The target, an acyl carrier protein from Cytophagales: MYVSTTTSPAHSRPSIEQQVFRIISKRKAIRASRVRKTASLARDLRFDTVDVVDIILELERNFSIVIPDEVPLYTVGDFVRYVRDHAAAA

The starting binder, a nanobody numbered sequentially along its chain: QVQLQESGGGLVQPGGSLRLSCAASGFTFSDYGFSWVRQAPGEGREWVSSIDPDGSNTYYADSVKGRFTIARDNVKNTLYLLMDSLKSDDTAVYYCARAGIDSRGVITLYWGQGTQVTVSS

The two are predicted to dock like this:
Amino acid sequence: MYVSTTTSPAHSRPSIEQQVFRIISKRKAIRASRVRKTASLARDLRFDTVDVVDIILELERNFSIVIPDEVPLYTVGDFVRYVRDHAAAA
Amino acid sequence: QVQLQESGGGLVQPGGSLRLSCAASGFTFSDYGFSWVRQAPGEGREWVSSIDPDGSNTYYADSVKGRFTIARDNVKNTLYLLMDSLKSDDTAVYYCARAGIDSRGVITLYWGQGTQVTVSS
Repeated sequence: MYVSTTTSPAHSRPSIEQQVFRIISKRKAIRASRVRKTASLARDLRFDTVDVVDIILELERNFSIVIPDEVPLYTVGDFVRYVRDHAAAA
Repeated sequence: QVQLQESGGGLVQPGGSLRLSCAASGFTFSDYGFSWVRQAPGEGREWVSSIDPDGSNTYYADSVKGRFTIARDNVKNTLYLLMDSLKSDDTAVYYCARAGIDSRGVITLYWGQGTQVTVSS
């Protein structure tokens, strides 16, 4: 059945948001329901600095982007927005 | 100030082994977990392995599982990466890394100058 255009490519594969959630959830074995855009990695999800490094670099690899060494990113939503804004250039 | 210095890299044949070290100073080493990160020429940074502050948990990228071992010595303030069964795809500059998050939410990655690993026949 071919009833929709390809204007929504996220339906044929996980969205950027879903992919980011999976990366975060997998690193700490955290249930996906706890990985919400408003959640702070440090405060809410209790990620330590190792987890943050791992997530930043895994996002860089998976989306072929560069995340600066100093970035104002601390919620899950901040990472999703950064990836969404920069992965389109790849 | 946070200082990280990698060493132990070199030229090795495929199937060979190397042990990398990362000497740390300027902070309380045992308070932090660490990661090994590598970057091949013309490529992005790739996470390799991580270890918790007390060494109780270790983590590996799929590409290195079973071949690399991360370890730490909290008395000597030194991080290690034991690399076995090296392949040409492992050729890169290797960095040890740690993150910081300040009160404004700014994430800073701390890493050193790196040590070159070259796997070539």

The target site combines a hydrophobic helical face (Val50, Val52, Val53, Ile56, Leu57) with a loop carrying acidic Asp69 and Glu70. All structures and outcomes here come from computation, not laboratory measurement. Each design mutates the template, meaning the best binder so far; the partners that a binder residue touches always belong to the target.

CDR3's Ala99 rests against Thr49 and Val52, while Ile101 and Thr108 only graze the target. How does a design with leucine in place of Ala99, valine in place of Ile101 and arginine in place of Thr108 compare with the template? Behind it in predicted binding. No reliable pose emerges, so the cause is unclear.

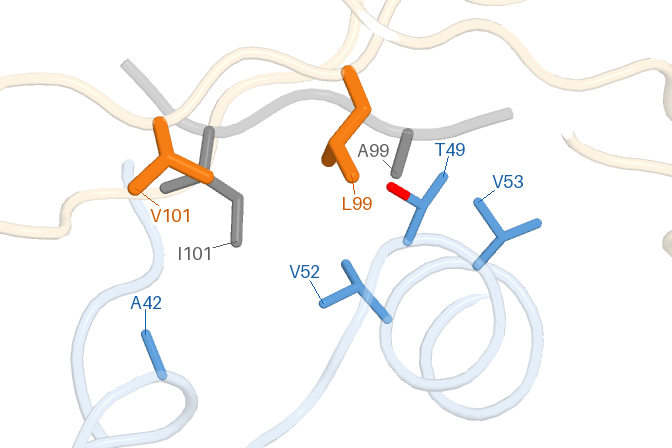
Leucine at 99 and valine at 101 near target Thr49 and Val52, with old side chains gray, new ones orange and target residues blue. These views use one predicted model apiece and draw its polar contacts as dashes; the text follows the consensus of the predictions, so the two can differ.

Gly33 in CDR1 brushes Thr49 and Val50, and Ile107 lies against Val52 and Leu73. Does methionine in place of each improve binding? No, predicted binding worsens. Met33 packs more closely, and Met107 adds Ile56 and a backbone hydrogen bond to Leu73. However, framework Arg45 and Trp47 lose target Leu57, which may outweigh those gains.

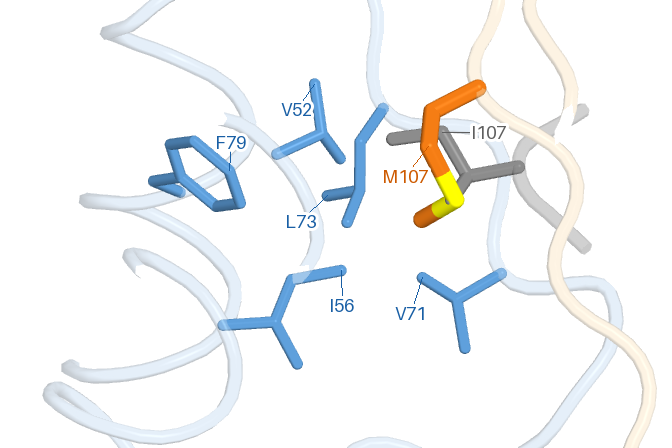
Methionine at 107 near target Val52, Ile56 and Leu73.

Val106 skims Pro72, while Leu109 meets Ile56 and pairs backbones with Asp69. Is binding lower or higher with arginine in place of Val106 and tyrosine in place of Leu109? Lower, by prediction. The pose is uncertain, though tyrosine may be too bulky for leucine's space.

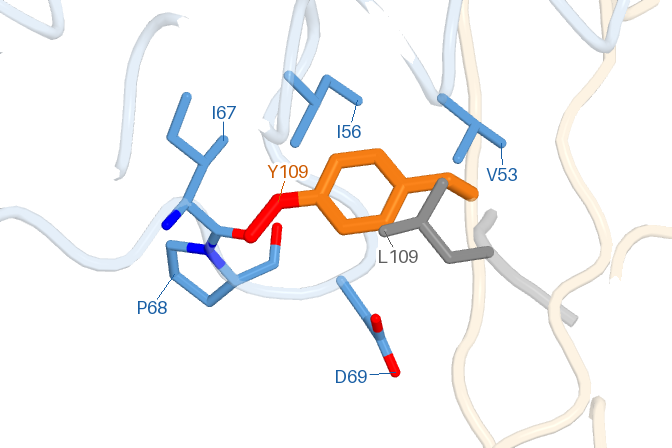
Tyrosine at 109 near target Ile56 and Asp69.

Gly105 and Thr108 lightly touch the target loop that Leu109 holds. Do leucine in place of Gly105, glutamate in place of Thr108 and phenylalanine in place of Leu109 raise binding? They are predicted to lower it. Without a dependable pose, repulsion from the acidic loop and crowding at 109 remain guesses.

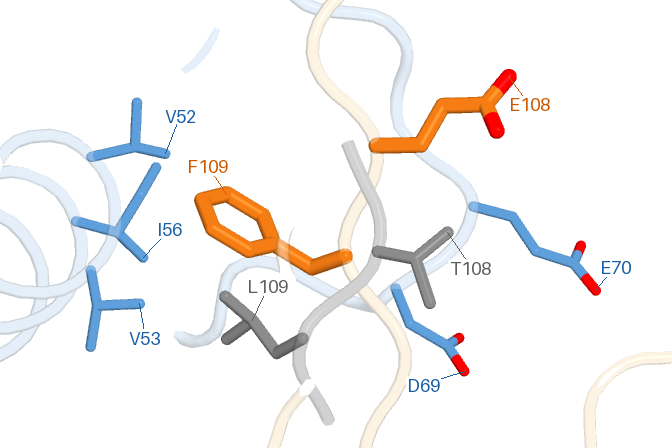
Phenylalanine at 109 and glutamate at 108 near target Ile56, Asp69 and Glu70.

Arg98 grazes Val53, Val106 grazes Pro72, and Thr108 grazes the acidic pair. Are tyrosine in place of Arg98, leucine in place of Val106 and valine in place of Thr108 favorable? No, unfavorable as modelled. Leu106 settles against Pro72 and Tyr74, and Ile107 gains a backbone bond to Leu73, so the contacts do not explain the decline.

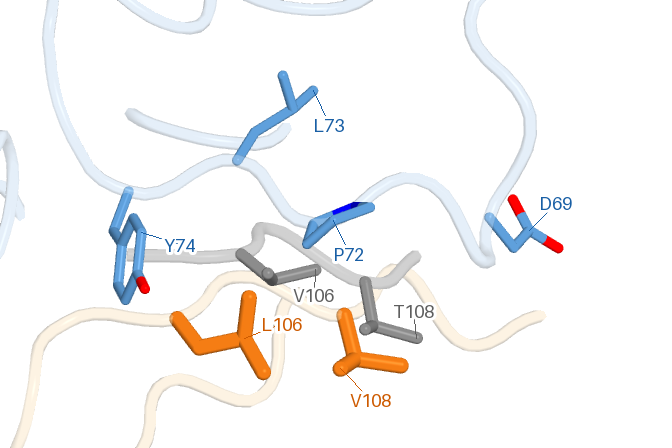
Leucine at 106 and valine at 108 near target Asp69, Pro72 and Tyr74, with the old binder laid onto the new pose.

Gly33, Ile101 and Thr108 all make marginal contact. Is the complex more or less stable with valine, proline and tyrosine in their respective places? Far less stable, by prediction. No trustworthy pose results; proline may distort CDR3, but its effect is not isolated.

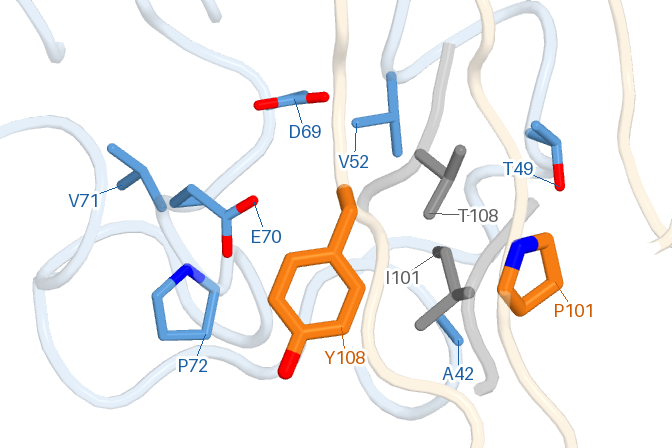
Proline at 101 and tyrosine at 108 near target Ala42, Val52 and Glu70.

Phe34 brushes Val50, Tyr59 has no steady partner, and Thr108 skims the acidic pair. How does leucine in place of Phe34, with histidine in place of Tyr59 and serine in place of Thr108, stack up? Roughly level in predicted binding. Contacts hardly change, and the starting binder remains the template.

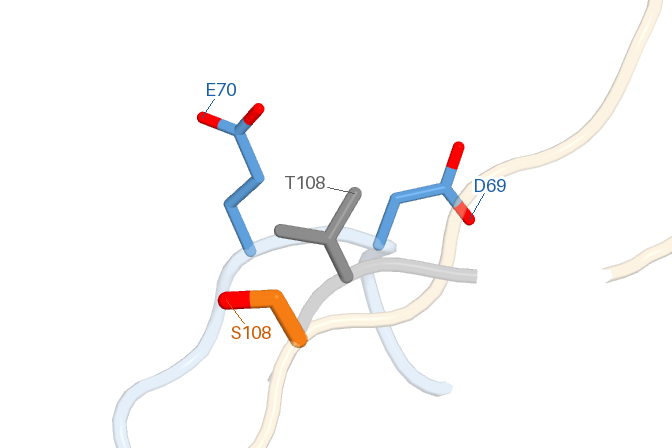
Serine at 108 near target Asp69 and Glu70.

Phe34 just reaches Val50, and Ala99 sits against Thr49 and Val52. Do tryptophan in place of Phe34 and leucine in place of Ala99 improve binding? Yes, predicted binding rises, and both enter the template. Leu99 keeps alanine's partners, Trp34 grazes Thr49, and the pose shifts: framework Trp47 moves from Leu57 to Val50 and Val53, while Arg45 trades its hydrogen bond with Ile67 for one with Arg61. The larger pair may seat the binder better on the hydrophobic helix.

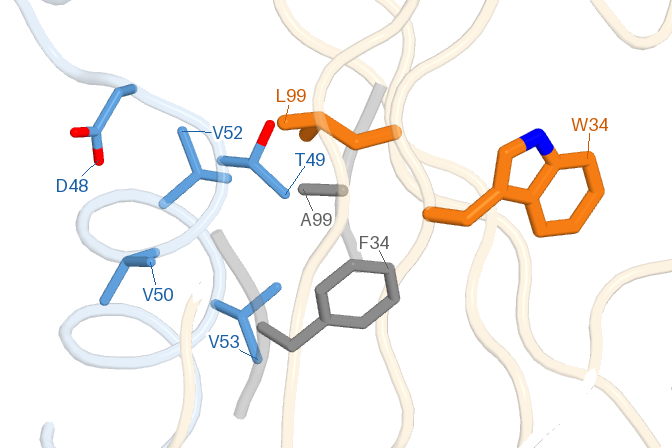
Leucine at 99 and tryptophan at 34 near target Thr49, Val50 and Val52.

Gly33 now skims Thr49, and Arg104 skims Arg43 and Tyr74. Is binding lower or higher with serine in place of Gly33 and asparagine in place of Arg104? Lower, as computed. Ser33 packs against Thr49 and Asn104 still brushes Tyr74, offering no clear explanation.

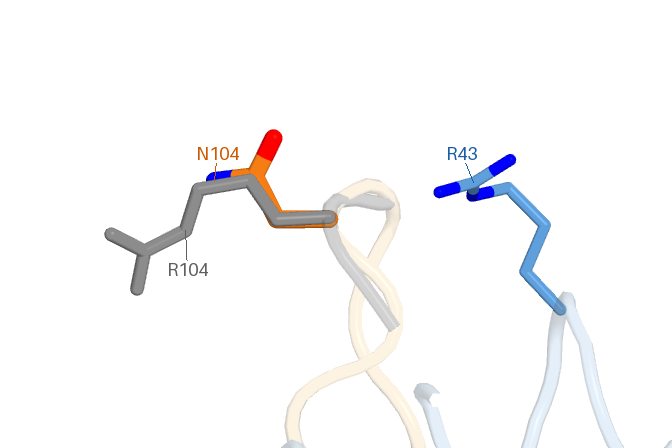
Asparagine at 104 near target Arg43.

Thr108 rests on Glu70, Tyr110 on Asp69 and Glu70, and Gly33 grazes Thr49. Do serine in place of Gly33, arginine in place of Thr108 and lysine in place of Tyr110 raise binding? They do in the prediction, and all three are kept. Ser33 hydrogen-bonds to Thr49, Arg108 lies along Glu70 and Pro72, and Lys110 forms a salt bridge with Asp69. Positive charge probably suits the acidic loop, though no single mutation can be credited.

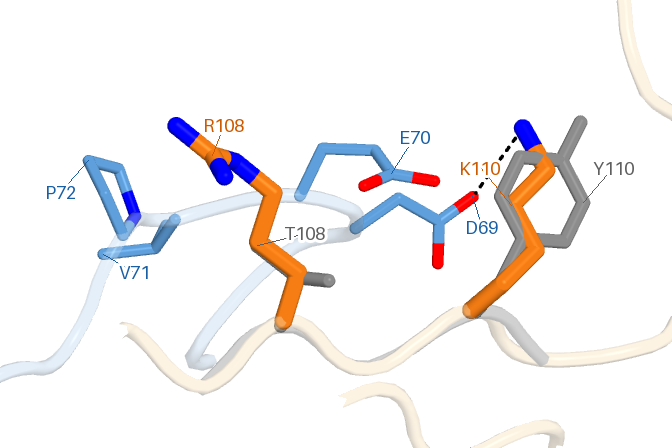
Lysine at 110 and arginine at 108 near target Asp69, Glu70 and Pro72.

Ser35 brushes Thr49 and Val53, and Leu109 now pairs backbones with Glu70. Are aspartate in place of Ser35 and asparagine in place of Leu109 favorable? No, predicted binding suffers. Asp35 meets Val53 and Asn109 bonds to the Ile67 backbone, but Ser33 loses its hydrogen bond and Leu99 slides from Thr49 and Val52 to Val53. Placing a charge against the hydrophobic helix may be costly.

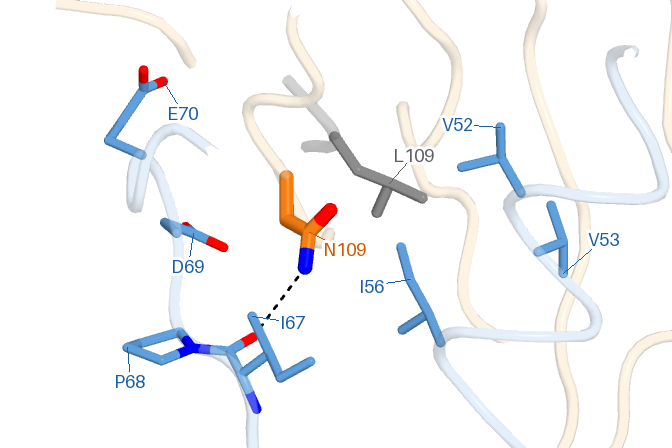
Asparagine at 109 near target Ile56, Ile67 and Glu70.

Ser33 bonds to Thr49, and Lys110 pairs with Asp69. Is the complex more or less stable with glycine in place of Ser33 and tyrosine in place of Lys110? Far less stable, as modelled. The hydrogen bond and salt bridge vanish, and Tyr110 leans on Glu70. One or both interactions likely matter, since the retained Arg108 does not compensate.

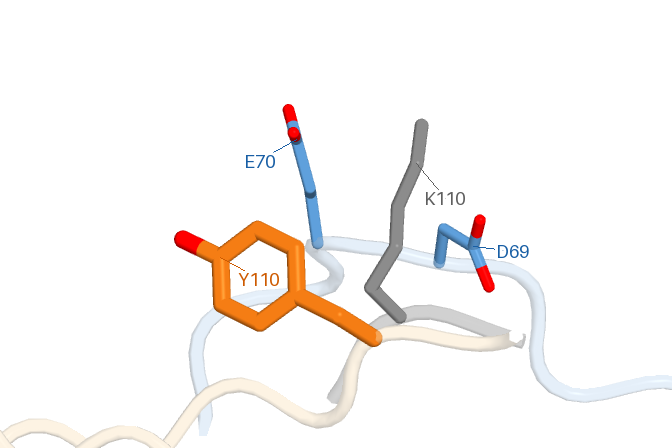
Tyrosine at 110 near target Asp69 and Glu70.

Gly105 skims Ala42, Leu73 and Tyr74, while Arg108 covers Glu70 and Pro72. How does methionine in place of Gly105, with asparagine in place of Arg108, compare with the template? Behind it in computed binding. Met105 packs against Ala42 and Tyr74, but Asn108 scarcely reaches the loop. Losing arginine's length and charge may be responsible, as may losing glycine's flexibility.

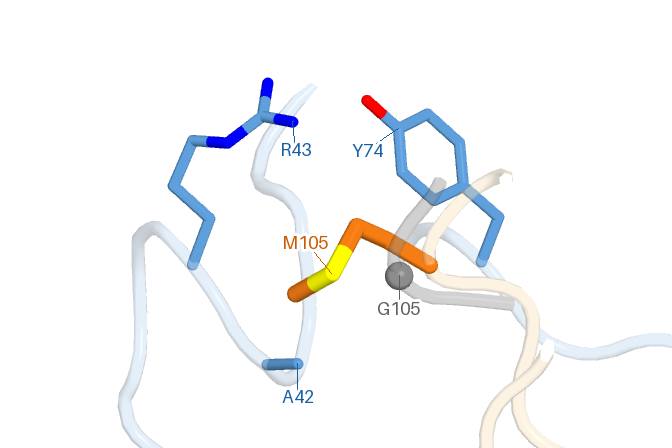
Methionine at 105 near target Ala42 and Tyr74.

Pro53 in CDR2 has no steady partner, and Arg104 brushes Arg43 and Tyr74. Do tryptophan in place of Pro53 and asparagine in place of Arg104 improve binding? Yes, predicted binding rises, and both join the template. Trp53 finds no lasting contact and Asn104 only grazes Tyr74, leaving the gain unexplained. Asn104 also appears in an earlier losing design, so relief of repulsion from target Arg43 is not a sufficient account.

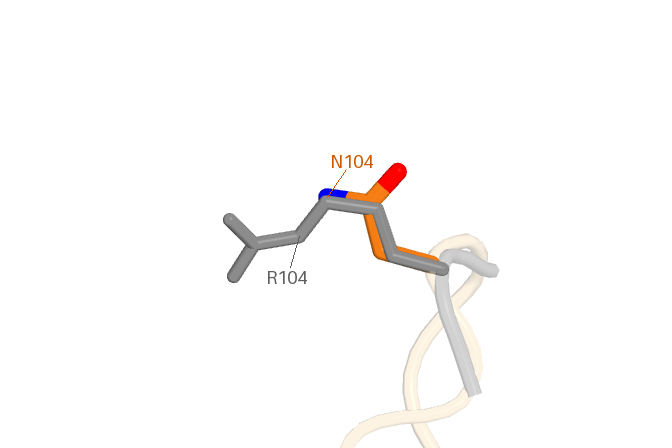
Asparagine at 104, with no target residue close enough to draw.

Phe29 lacks steady contact, and Ile101 just reaches Ala42. Is binding lower or higher with aspartate in place of Phe29 and valine in place of Ile101? Lower, by prediction. Neither new residue holds the target, and binder Arg98 loses a salt bridge with Glu70, perhaps because the binder's loops rearrange.

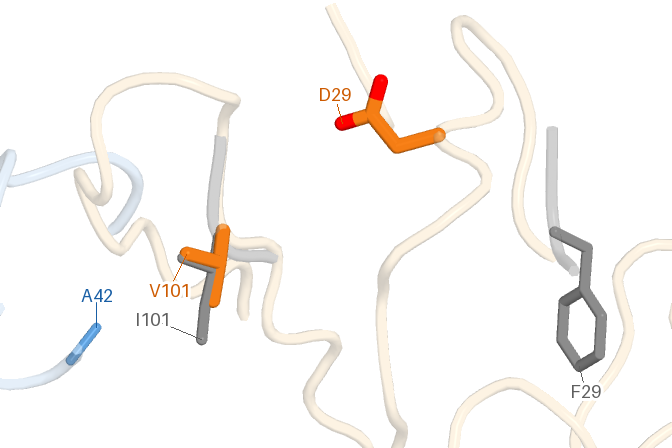
Valine at 101 and aspartate at 29, shown with target Ala42.

Trp34 grazes Thr49, while Thr58 has no regular partner. Do phenylalanine in place of Trp34 and lysine in place of Thr58 raise binding? No, they lower it in the model. Neither makes steady contact, and Ser33 loses its bond to Thr49, suggesting that tryptophan helps position its neighbor.

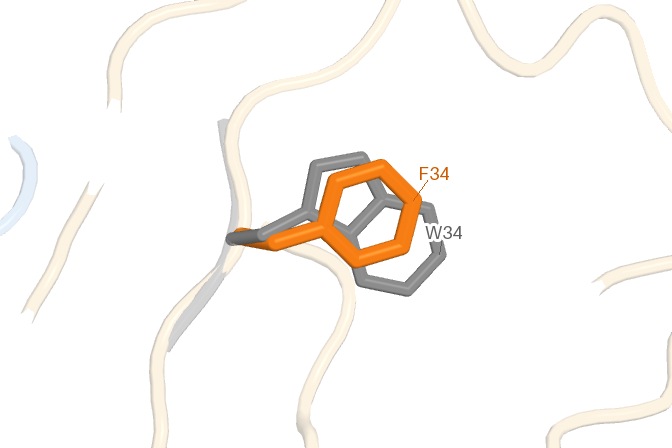
Phenylalanine at 34, with no target residue close enough to draw.

Ser56 lacks steady contact, Ile101 brushes Ala42, and Lys110 pairs with Asp69. Are threonine in place of Ser56, valine in place of Ile101 and tyrosine in place of Lys110 favorable? No, unfavorable for predicted binding. Tyr110 lies against Asp69 and Glu70 without a salt bridge. That loss is the likely cause, as contacts at the other two positions are unchanged.

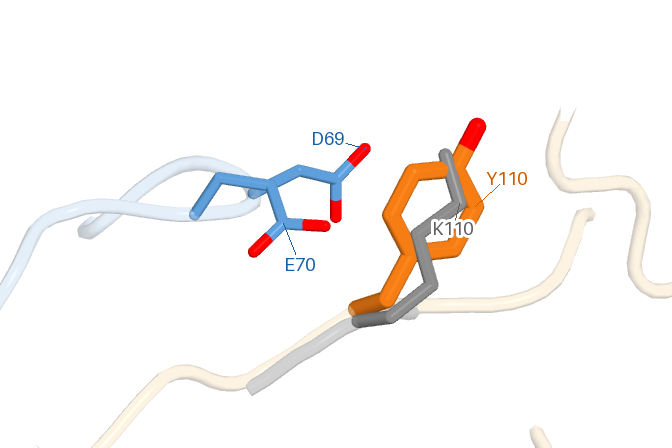
Tyrosine at 110 beside target Asp69 and Glu70.

The best design overall carries Ser33, Trp34, Trp53, Leu99, Asn104, Arg108 and Lys110: QVQLQESGGGLVQPGGSLRLSCAASGFTFSDYSWSWVRQAPGEGREWVSSIDWDGSNTYYADSVKGRFTIARDNVKNTLYLLMDSLKSDDTAVYYCARLGIDSNGVIRLKWGQGTQVTVSS

It is predicted to bind far better than the starting nanobody, with moderate confidence in the modelled interface.

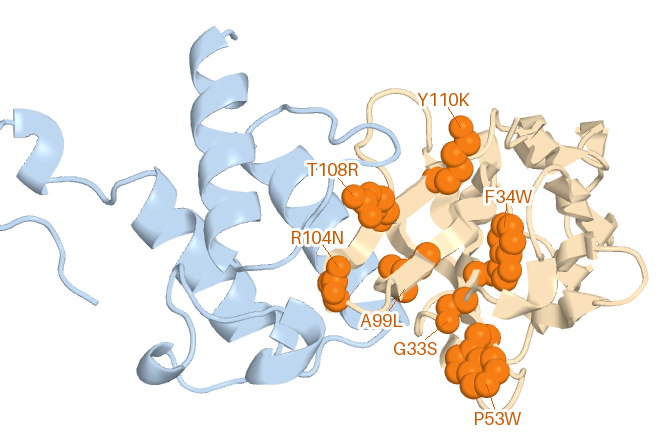
The final complex, with the target pale blue, the binder pale orange and side chains that differ from the start as orange spheres.

The predictions favor a binder that covers the target's helix with hydrophobic side chains: Val37 and Trp111 on Leu57, Trp47 on Val50 and Val53, and Leu99 and Ile107 on Val52. Around that patch they favor long, positive side chains, with Lys110 at Asp69, Arg98 and Arg108 at Glu70, and Arg45 at Glu60. A small hydrogen-bonding serine at binder position 33, apparently supported by Trp34, suits target Thr49, while the backbones of 107 and 109 hold the target loop.

The cautions are tentative because the mutations come in groups. The predictions disfavor designs that replace Leu109 with an aromatic or polar residue, put a larger hydrophobic residue at 33 or an acid at 35, alter Ile101, Gly105 or Val106, or give up the positive charges facing the acidic loop.